# Substitutions in a minibinder against 5-carboxymethyl-2-hydroxymuconate isomerase

Target, from Comamonas: MPHMYVEYTNNLQGLNEAALMEALNATVCGHPTVSDEADVKTRIAQVSHYRIGLNSAGRAFAHVELRLMAGRTAEVKKELSDRIAAVLKSVIPAQAGLEVQLSVDIVDMDKPSYFKGKL

Starting binder, 81 residues: DEEEEEAEDEEDEDMSPEERYRLKVRNATRALQILMRALRQNYGDSASGSRRRREVYRLRQDMLRLQRRRLQRKLRRQRQQ

Computed backbone of the complex, before any changes:
């Protein structure tokens, strides 16, 4: 049931989207609290209209939201976010003159209202 | 409201604790290989690249220790039943 939503600013160049998504999925699938690798779904979007604080010049961001069923402790969620952050730091190439801000958010989902099935 | 995440932790099938552990080790190893490839592409054999590779290797080893502890707890509970 894990869903990852990745967004990054379009001034972040040289990002291999396929490699990033592969690394994110492998990392989440390898976590003790994730049962089925086939359930991990990731999508990525390049954002062309954005603002970073009061001055966007020389700034970029990449953000990952991981949605999981509720019930994990804060410690487990922090472990997940730290490992996702390591993926971002590894896969996103550094760019001279560009401050790339990274963030990860773990969001609880409501299991009683969640549908999972096949066509 | 713990039942939702207990479902992910509580085996949705008849996989043994040992089989689940082996699967998690395999997935963590795949993640490491992907990160190492990315670091080679982005940083090559530089000192910075070497430092970053050591960091991701340490994170994998830490995760394997957590996996091993989880396996041992499950095996102890089985013996107590």
């Amino acid at each position: 049931m894990p869903h990852m939503y990745v967004e990054y600013t379009n001034n972040l160049q040289g990002l291999n989207e396929a490699a990033l998504m592969e690394a994110l999925n492998a990392t989440v699938c390898g976590h003790p609290t994730v049962s089925d690798e086939a359930d991990v779904k990731t999508r990525i979007a390049q954002v062309s209209h954005y603002r970073i604080g009061l001055n966007s010049a020389g700034r970029a961001f990449a953000h990952v939201e991981l949605r999981l069923m509720a019930g994990r402790t804060a410690e487990v969620k922090k472990e997940l976010s730290d490992r996702i952050a390591a993926v971002l730091k590894s896969v996103i190439p550094a760019q001279a003159g560009l401050e790339v801000q990274l963030s990860v958010d773990i969001v609880d989902m409501d299991k009683p209202s969640y549908f999972k099935g096949k066509l | 409201d713990e039942e939702e995440e207990e479902a992910e932790d509580e085996e949705d099938e008849d996989m043994s604790p040992e089989e689940r552990y082996r699967l998690k080790v395999r997935n963590a190893t795949r993640a490491l290989q992907i990160l190492m490839r990315a670091l080679r592409q982005n940083y090559g054999d530089s000192a910075s690249g070497s430092r970053r590779r050591r960091e991701v290797y340490r994170l994998r080893q830490d995760m394997l220790r957590l996996q091993r502890r989880r396996l041992q707890r499950k095996l102890r509970r089985q013996r107590q039943q």

The binder's two helices cover target residues Glu22 to Val34 and a second stretch from Arg83 to Pro93, with an acidic binder loop alongside. Every structure and outcome here is a model prediction rather than an experimental result. Each mutant is compared with the parent sequence, meaning the best binder so far.

## 1. Positions 9 and 63

Carrying aspartate 9 to methionine and methionine 63 to phenylalanine, the modelled complex appears far less stable than with the parent sequence. Binder Met63 rests against target Gly30, His31, Pro32 and Arg83, where a rigid ring may fit poorly, while Asp9 only grazes the target. The mutant has no reliable pose to check this against, and it is dropped.

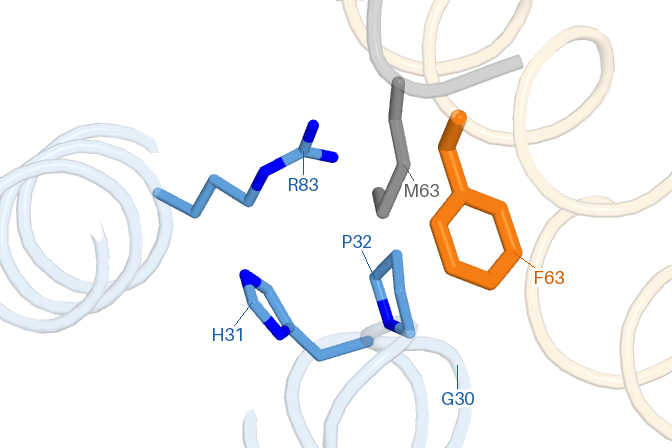
Methionine 63 to phenylalanine near target Gly30, His31, Pro32 and Arg83, with the old side chain gray, the new one orange and the target blue. Only one of the repeated predictions is pictured each time, with dashes for its possible hydrogen bonds; the discussion ignores those that don't recur across predictions.

## 2. Positions 27 and 70

With asparagine 27 to tyrosine and arginine 70 to leucine, predicted binding is greatly enhanced. Binder Tyr27 gives up asparagine's hydrogen bond to the target Cys29 backbone but spreads across Cys29, Gly30 and Glu37. Leu70 settles against target Pro32, which arginine only brushed. Both plausibly bury more surface, and this becomes the parent sequence.

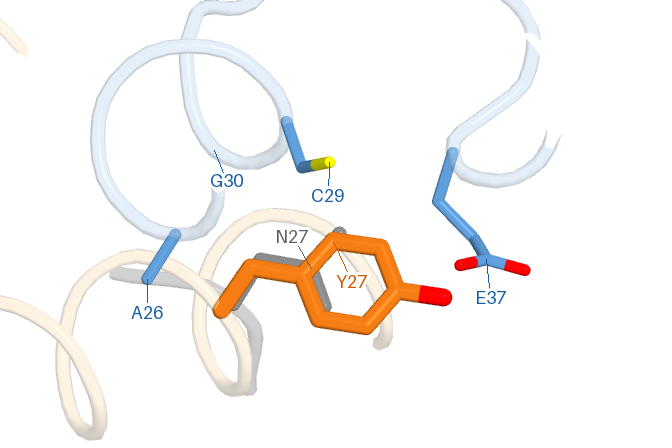
Asparagine 27 to tyrosine beside target Cys29, Gly30 and Glu37.

## 3. Positions 31 and 34

For the mutant with alanine 31 to leucine and isoleucine 34 to tyrosine, the interface is predicted to bind far worse. Leu31 adds target Ala23 to its contacts, but Tyr34 loses target Glu22, as does the salt bridge from binder Arg30. The extra bulk may push the helices apart. Neither substitution is kept.

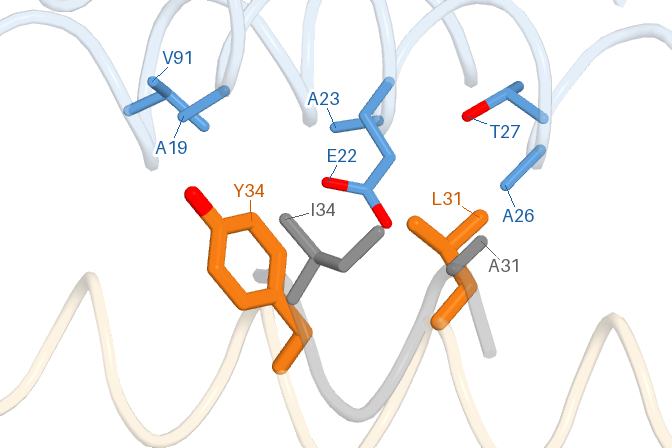
Isoleucine 34 to tyrosine and alanine 31 to leucine facing target Glu22, Ala23, Ala26 and Thr27.

## 4. Positions 27 and 55

When tyrosine 27 to asparagine and glutamate 55 to glutamine are introduced, the computed complex is much weaker. Asn27 keeps only target Cys29, and neutral Gln55 loses the salt bridge to target Lys89. Together with mutant 2, this suggests the ring matters, though neither mutant isolates it. The parent sequence stays.

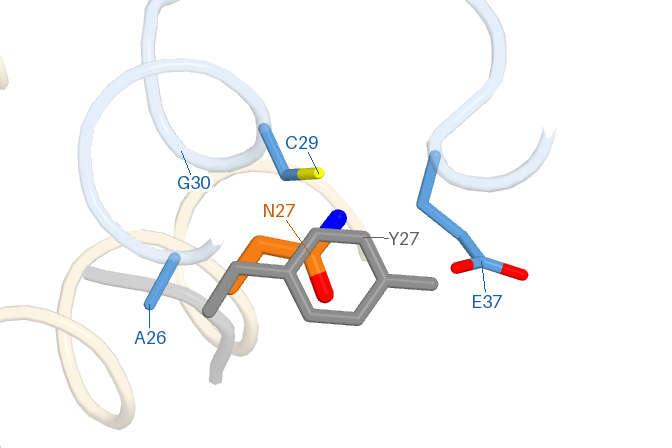
Tyrosine 27 to asparagine beside target Cys29, Gly30 and Glu37.

## 5. Positions 20 and 43

All told, the mutant with arginine 20 to valine and tyrosine 43 to methionine is expected to bind far more weakly. In the parent sequence, Arg20 hydrogen bonds to the target Ser35 backbone, which valine's side chain cannot do, and Tyr43 leans on target Ala94. Either loss could matter, but no dependable pose emerges. Both substitutions are discarded.

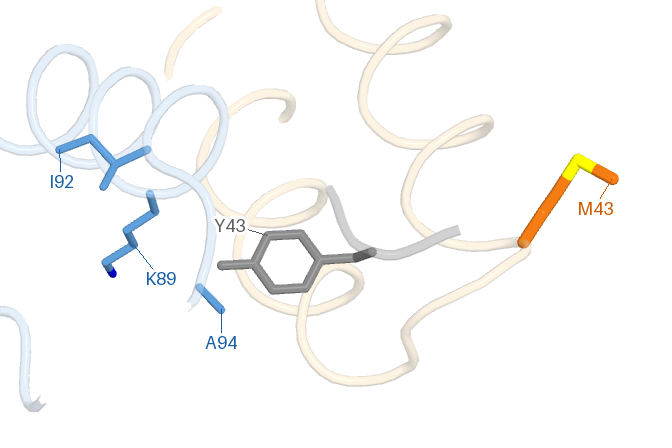
Tyrosine 43 to methionine, laid onto the parent sequence's pose, near target Lys89, Ile92 and Ala94.

## 6. Positions 24 and 34

Carrying lysine 24 to leucine and isoleucine 34 to alanine, the modelled complex appears much less stable. Binder Lys24 hydrogen bonds to the backbone of target Cys29, His31 and Val34, and leucine has no amine to do that job. Alanine probably also covers less of target Glu22 and Ala23. The model cannot place this mutant with confidence, and it is dropped.

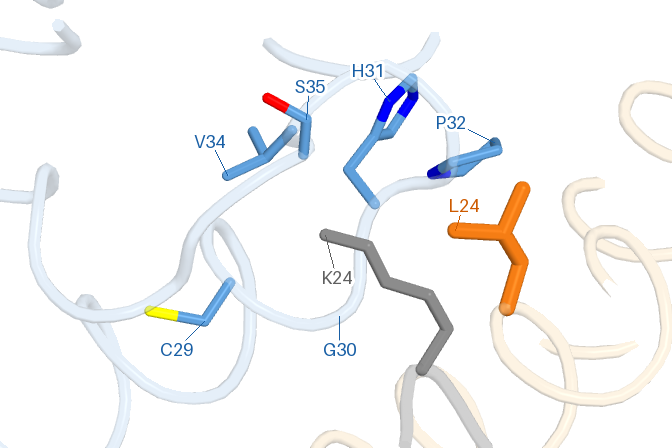
Lysine 24 to leucine near target Cys29, His31 and Val34.

## 7. Positions 42 and 56

In the presence of asparagine 42 to leucine and valine 56 to arginine, predicted binding is sharply diminished. Leucine cannot replace binder Asn42's hydrogen bonds to the backbone of target Ser90 and Val91. Arginine may also crowd target Ala86 and Ser90, which Val56 just skims. With no trustworthy pose, both explanations are tentative. The parent sequence stands.

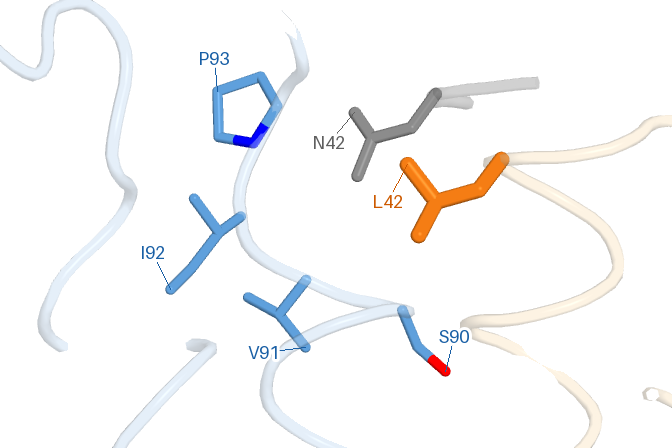
Asparagine 42 to leucine near target Ser90, Val91 and Pro93.

## 8. Positions 31 and 52

With alanine 31 to valine and arginine 52 to glutamate, the interface is predicted to bind far worse. Branched valine may not fit where binder Ala31 meets target Ala26 and Thr27. Glutamate cannot donate the hydrogen bond that Arg52 gives the target Lys89 backbone. The pose is uncertain, and neither substitution carries forward.

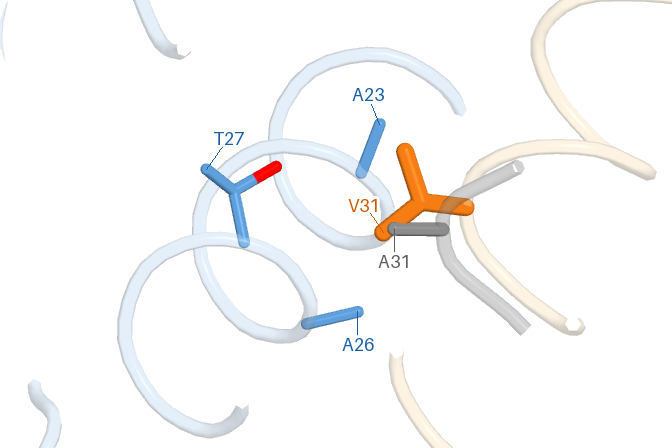
Alanine 31 to valine facing target Ala23, Ala26 and Thr27.

## 9. Positions 8 and 10

When glutamate 8 to alanine and glutamate 10 to leucine are introduced, the computed complex is essentially no different. Both glutamates make only glancing contact with the target, as does Ala8. Leu10 gains a hydrogen bond to target Ser35 through backbone, while binder Glu55 loses its salt bridge to target Lys89. These loop side chains seem to contribute little, and the parent sequence is retained.

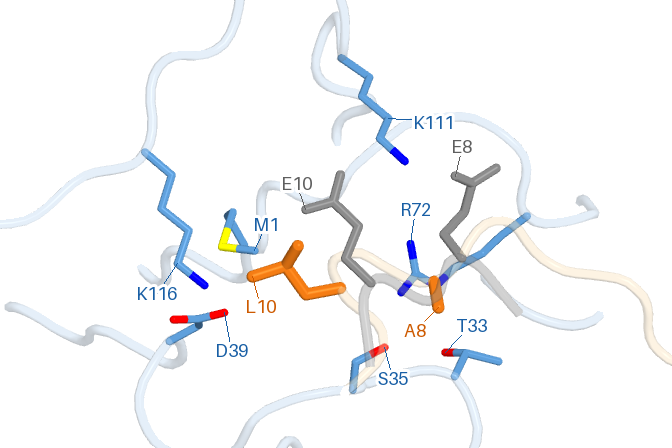
Glutamate 10 to leucine and glutamate 8 to alanine near target Met1, Thr33 and Ser35.

## 10. Positions 66 and 70

All told, the mutant with leucine 66 to arginine and leucine 70 to histidine is expected to bind more strongly. Both leucines touch target Pro32, and so do their replacements. Arg66 also reaches target His31 and forms a salt bridge with Glu79, a plausible source of the gain, although binder Glu55's bridge to target Lys89 disappears. This is the new parent sequence.

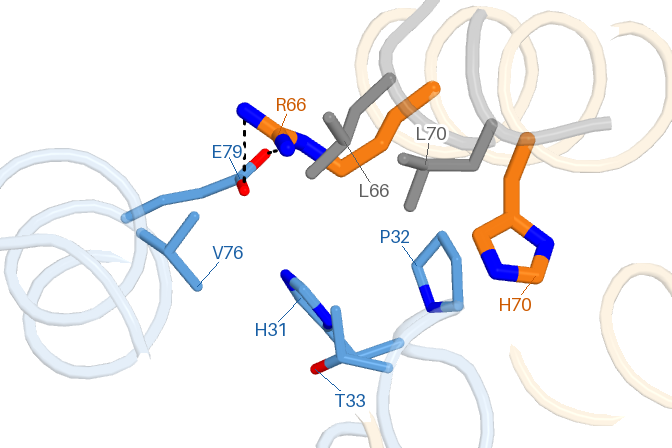
Leucine 66 to arginine and leucine 70 to histidine near target His31, Pro32 and Glu79.

## 11. Positions 10 and 34

Carrying glutamate 10 to threonine and isoleucine 34 to tryptophan, the modelled complex appears far less stable. Thr10 preserves the backbone hydrogen bond with target Ser35. Trp34 reaches target Ala19 and hydrogen bonds to Glu22, but leaves Ala23. Isoleucine's fit may matter more than added contacts, though these do not explain so large a drop. The mutant is set aside.

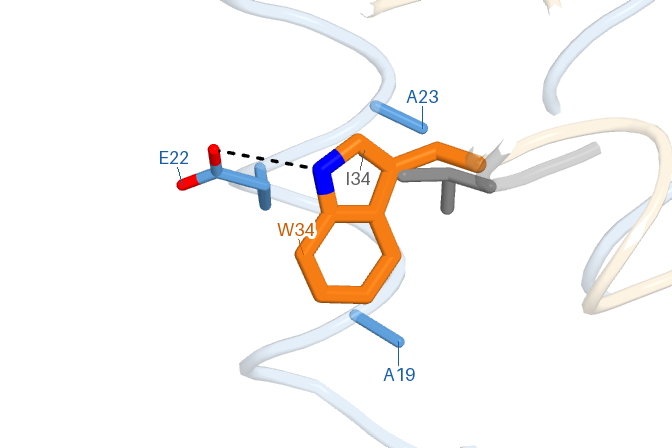
Isoleucine 34 to tryptophan facing target Ala19, Glu22 and Ala23.

## 12. Positions 8 and 31

With glutamate 8 to alanine and alanine 31 to glycine, predicted binding is diminished. Ala8 shifts from target Thr33 to Met69 and Arg72, and Gly31 nearly loses touch with target Ala26. Since Ala8 was tolerated in mutant 9, suspicion falls on glycine, which removes a packing methyl and tends to destabilize helices. Neither is kept.

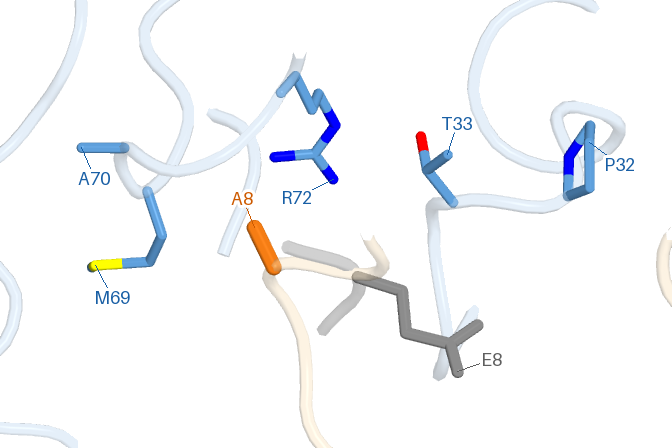
Glutamate 8 to alanine near target Thr33, Met69 and Arg72.

## 13. Positions 10 and 39

For the mutant with glutamate 10 to aspartate and leucine 39 to valine, the interface is predicted to bind far worse. Asp10 and Val39 retain their contacts with target Ser35 and Ser90, so the local picture explains little. Elsewhere, binder Arg52 and Leu59 lose hydrogen bonds to target Lys89 and Arg83, while binder Tyr43 gains one to Lys89, perhaps reflecting a shift in seating. The parent sequence stays.

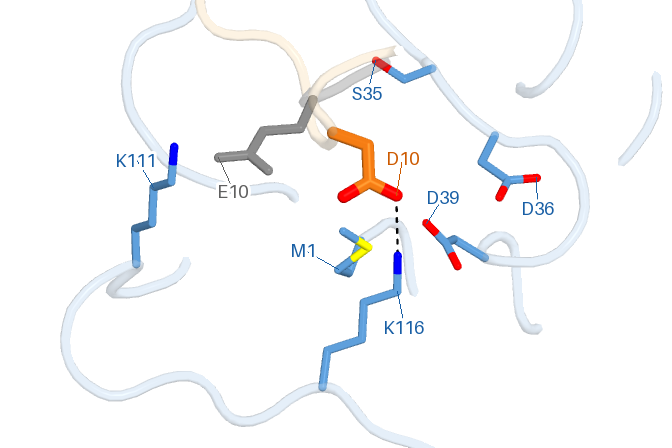
Glutamate 10 to aspartate near target Met1, Ser35 and Asp36.

## 14. Positions 35 and 59

When leucine 35 to phenylalanine and leucine 59 to valine are introduced, the computed complex is much weaker. Binder Leu35 nestles against target Val87 and Ser90, and Leu59 lies along target Arg83. One replacement may be too bulky and the other too short, but there is no credible pose to tell. Both are dropped.

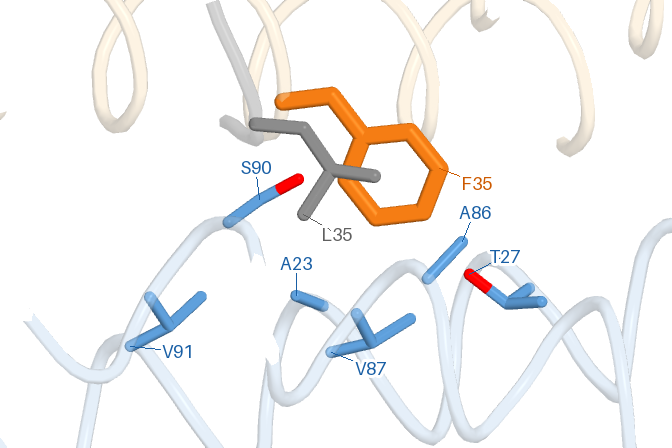
Leucine 35 to phenylalanine near target Val87, Ser90 and Val91.

## 15. Positions 6 and 32

All told, the mutant with glutamate 6 to glutamine and leucine 32 to phenylalanine is expected to bind more strongly. Neither original residue has a lasting target contact, nor does Phe32, and Gln6 only brushes target Thr33, Arg72, Thr73 and Val76. Binder Asp62 gains a salt bridge with target Arg83, though it also nears the like-charged Glu79. The benefit may be indirect, as the contacts leave it unexplained. This becomes the parent sequence.

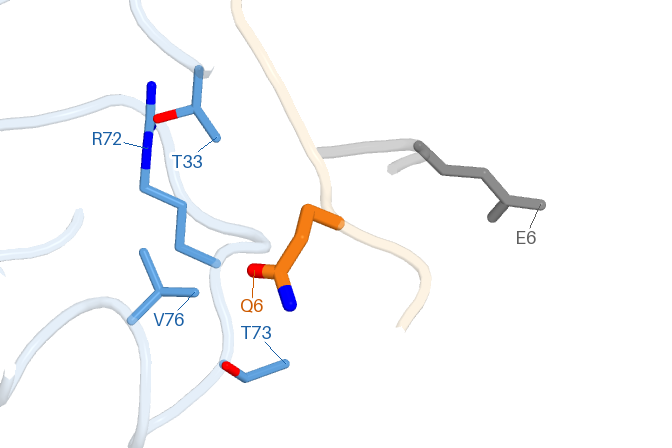
Glutamate 6 to glutamine, with the old binder laid onto the new pose, near target Thr33, Arg72, Thr73 and Val76.

## 16. Positions 30 and 63

Carrying arginine 30 to isoleucine and methionine 63 to tryptophan, the modelled complex appears far less stable. Ile30 still touches target Ala26 but cannot form the salt bridge with Glu22. Trp63 adds target Gly30 to methionine's contacts, while binder Asp62 loses its bridge to target Arg83. Lost charge pairs or ring bulk could be responsible. The mutant is not kept.

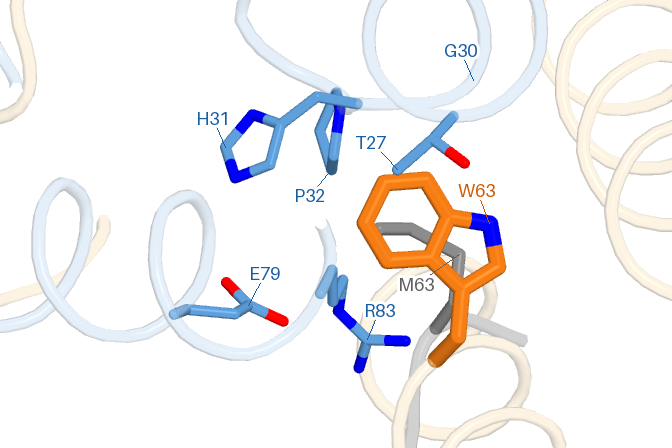
Methionine 63 to tryptophan near target Gly30, His31, Pro32 and Arg83.

## What this target wants from a binder

The best design is mutant 15, with a confidently modelled interface and predicted binding far better than at the start. It has gained Gln6, Tyr27, Phe32, Arg66 and His70.

Final binder: DEEEEQAEDEEDEDMSPEERYRLKVRYATRAFQILMRALRQNYGDSASGSRRRREVYRLRQDMLRRQRRHLQRKLRRQRQQ

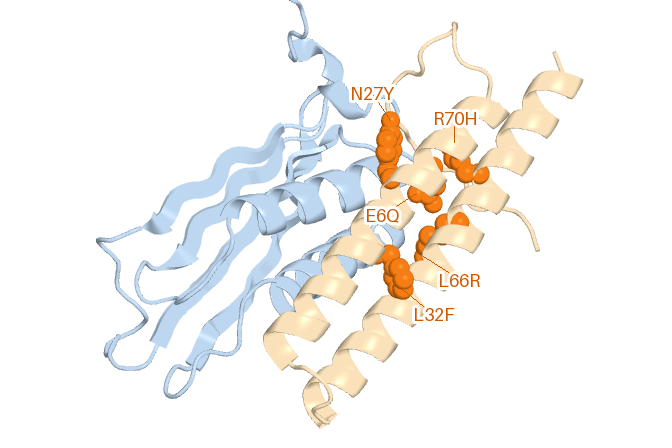
The final complex, with the target pale blue, the binder pale orange and side chains that differ from the start as orange spheres.

Substitutions came in pairs, so individual preferences are inferences. The predictions favor hydrogen bond donors facing the target's exposed backbone: binder Arg20 at Ser35, Lys24 at Cys29, His31 and Val34, Asn42 at Ser90 and Val91, and Arg52 at Lys89. They also favor a tyrosine at binder position 27 over target Cys29 and Gly30, and arginines at 30 and 66 opposite target Glu22 and Glu79.

Between these, the predictions favor closely fitted nonpolar side chains on the binder: Ala31, Ile34, Leu35, Leu39, Leu59 and Met63. Every mutant that resized one, up or down, was predicted to bind worse. Avoid aromatic rings at 34, 35 and 63, added bulk or glycine at 31, and nonpolar or acidic replacements for the backbone-binding donors.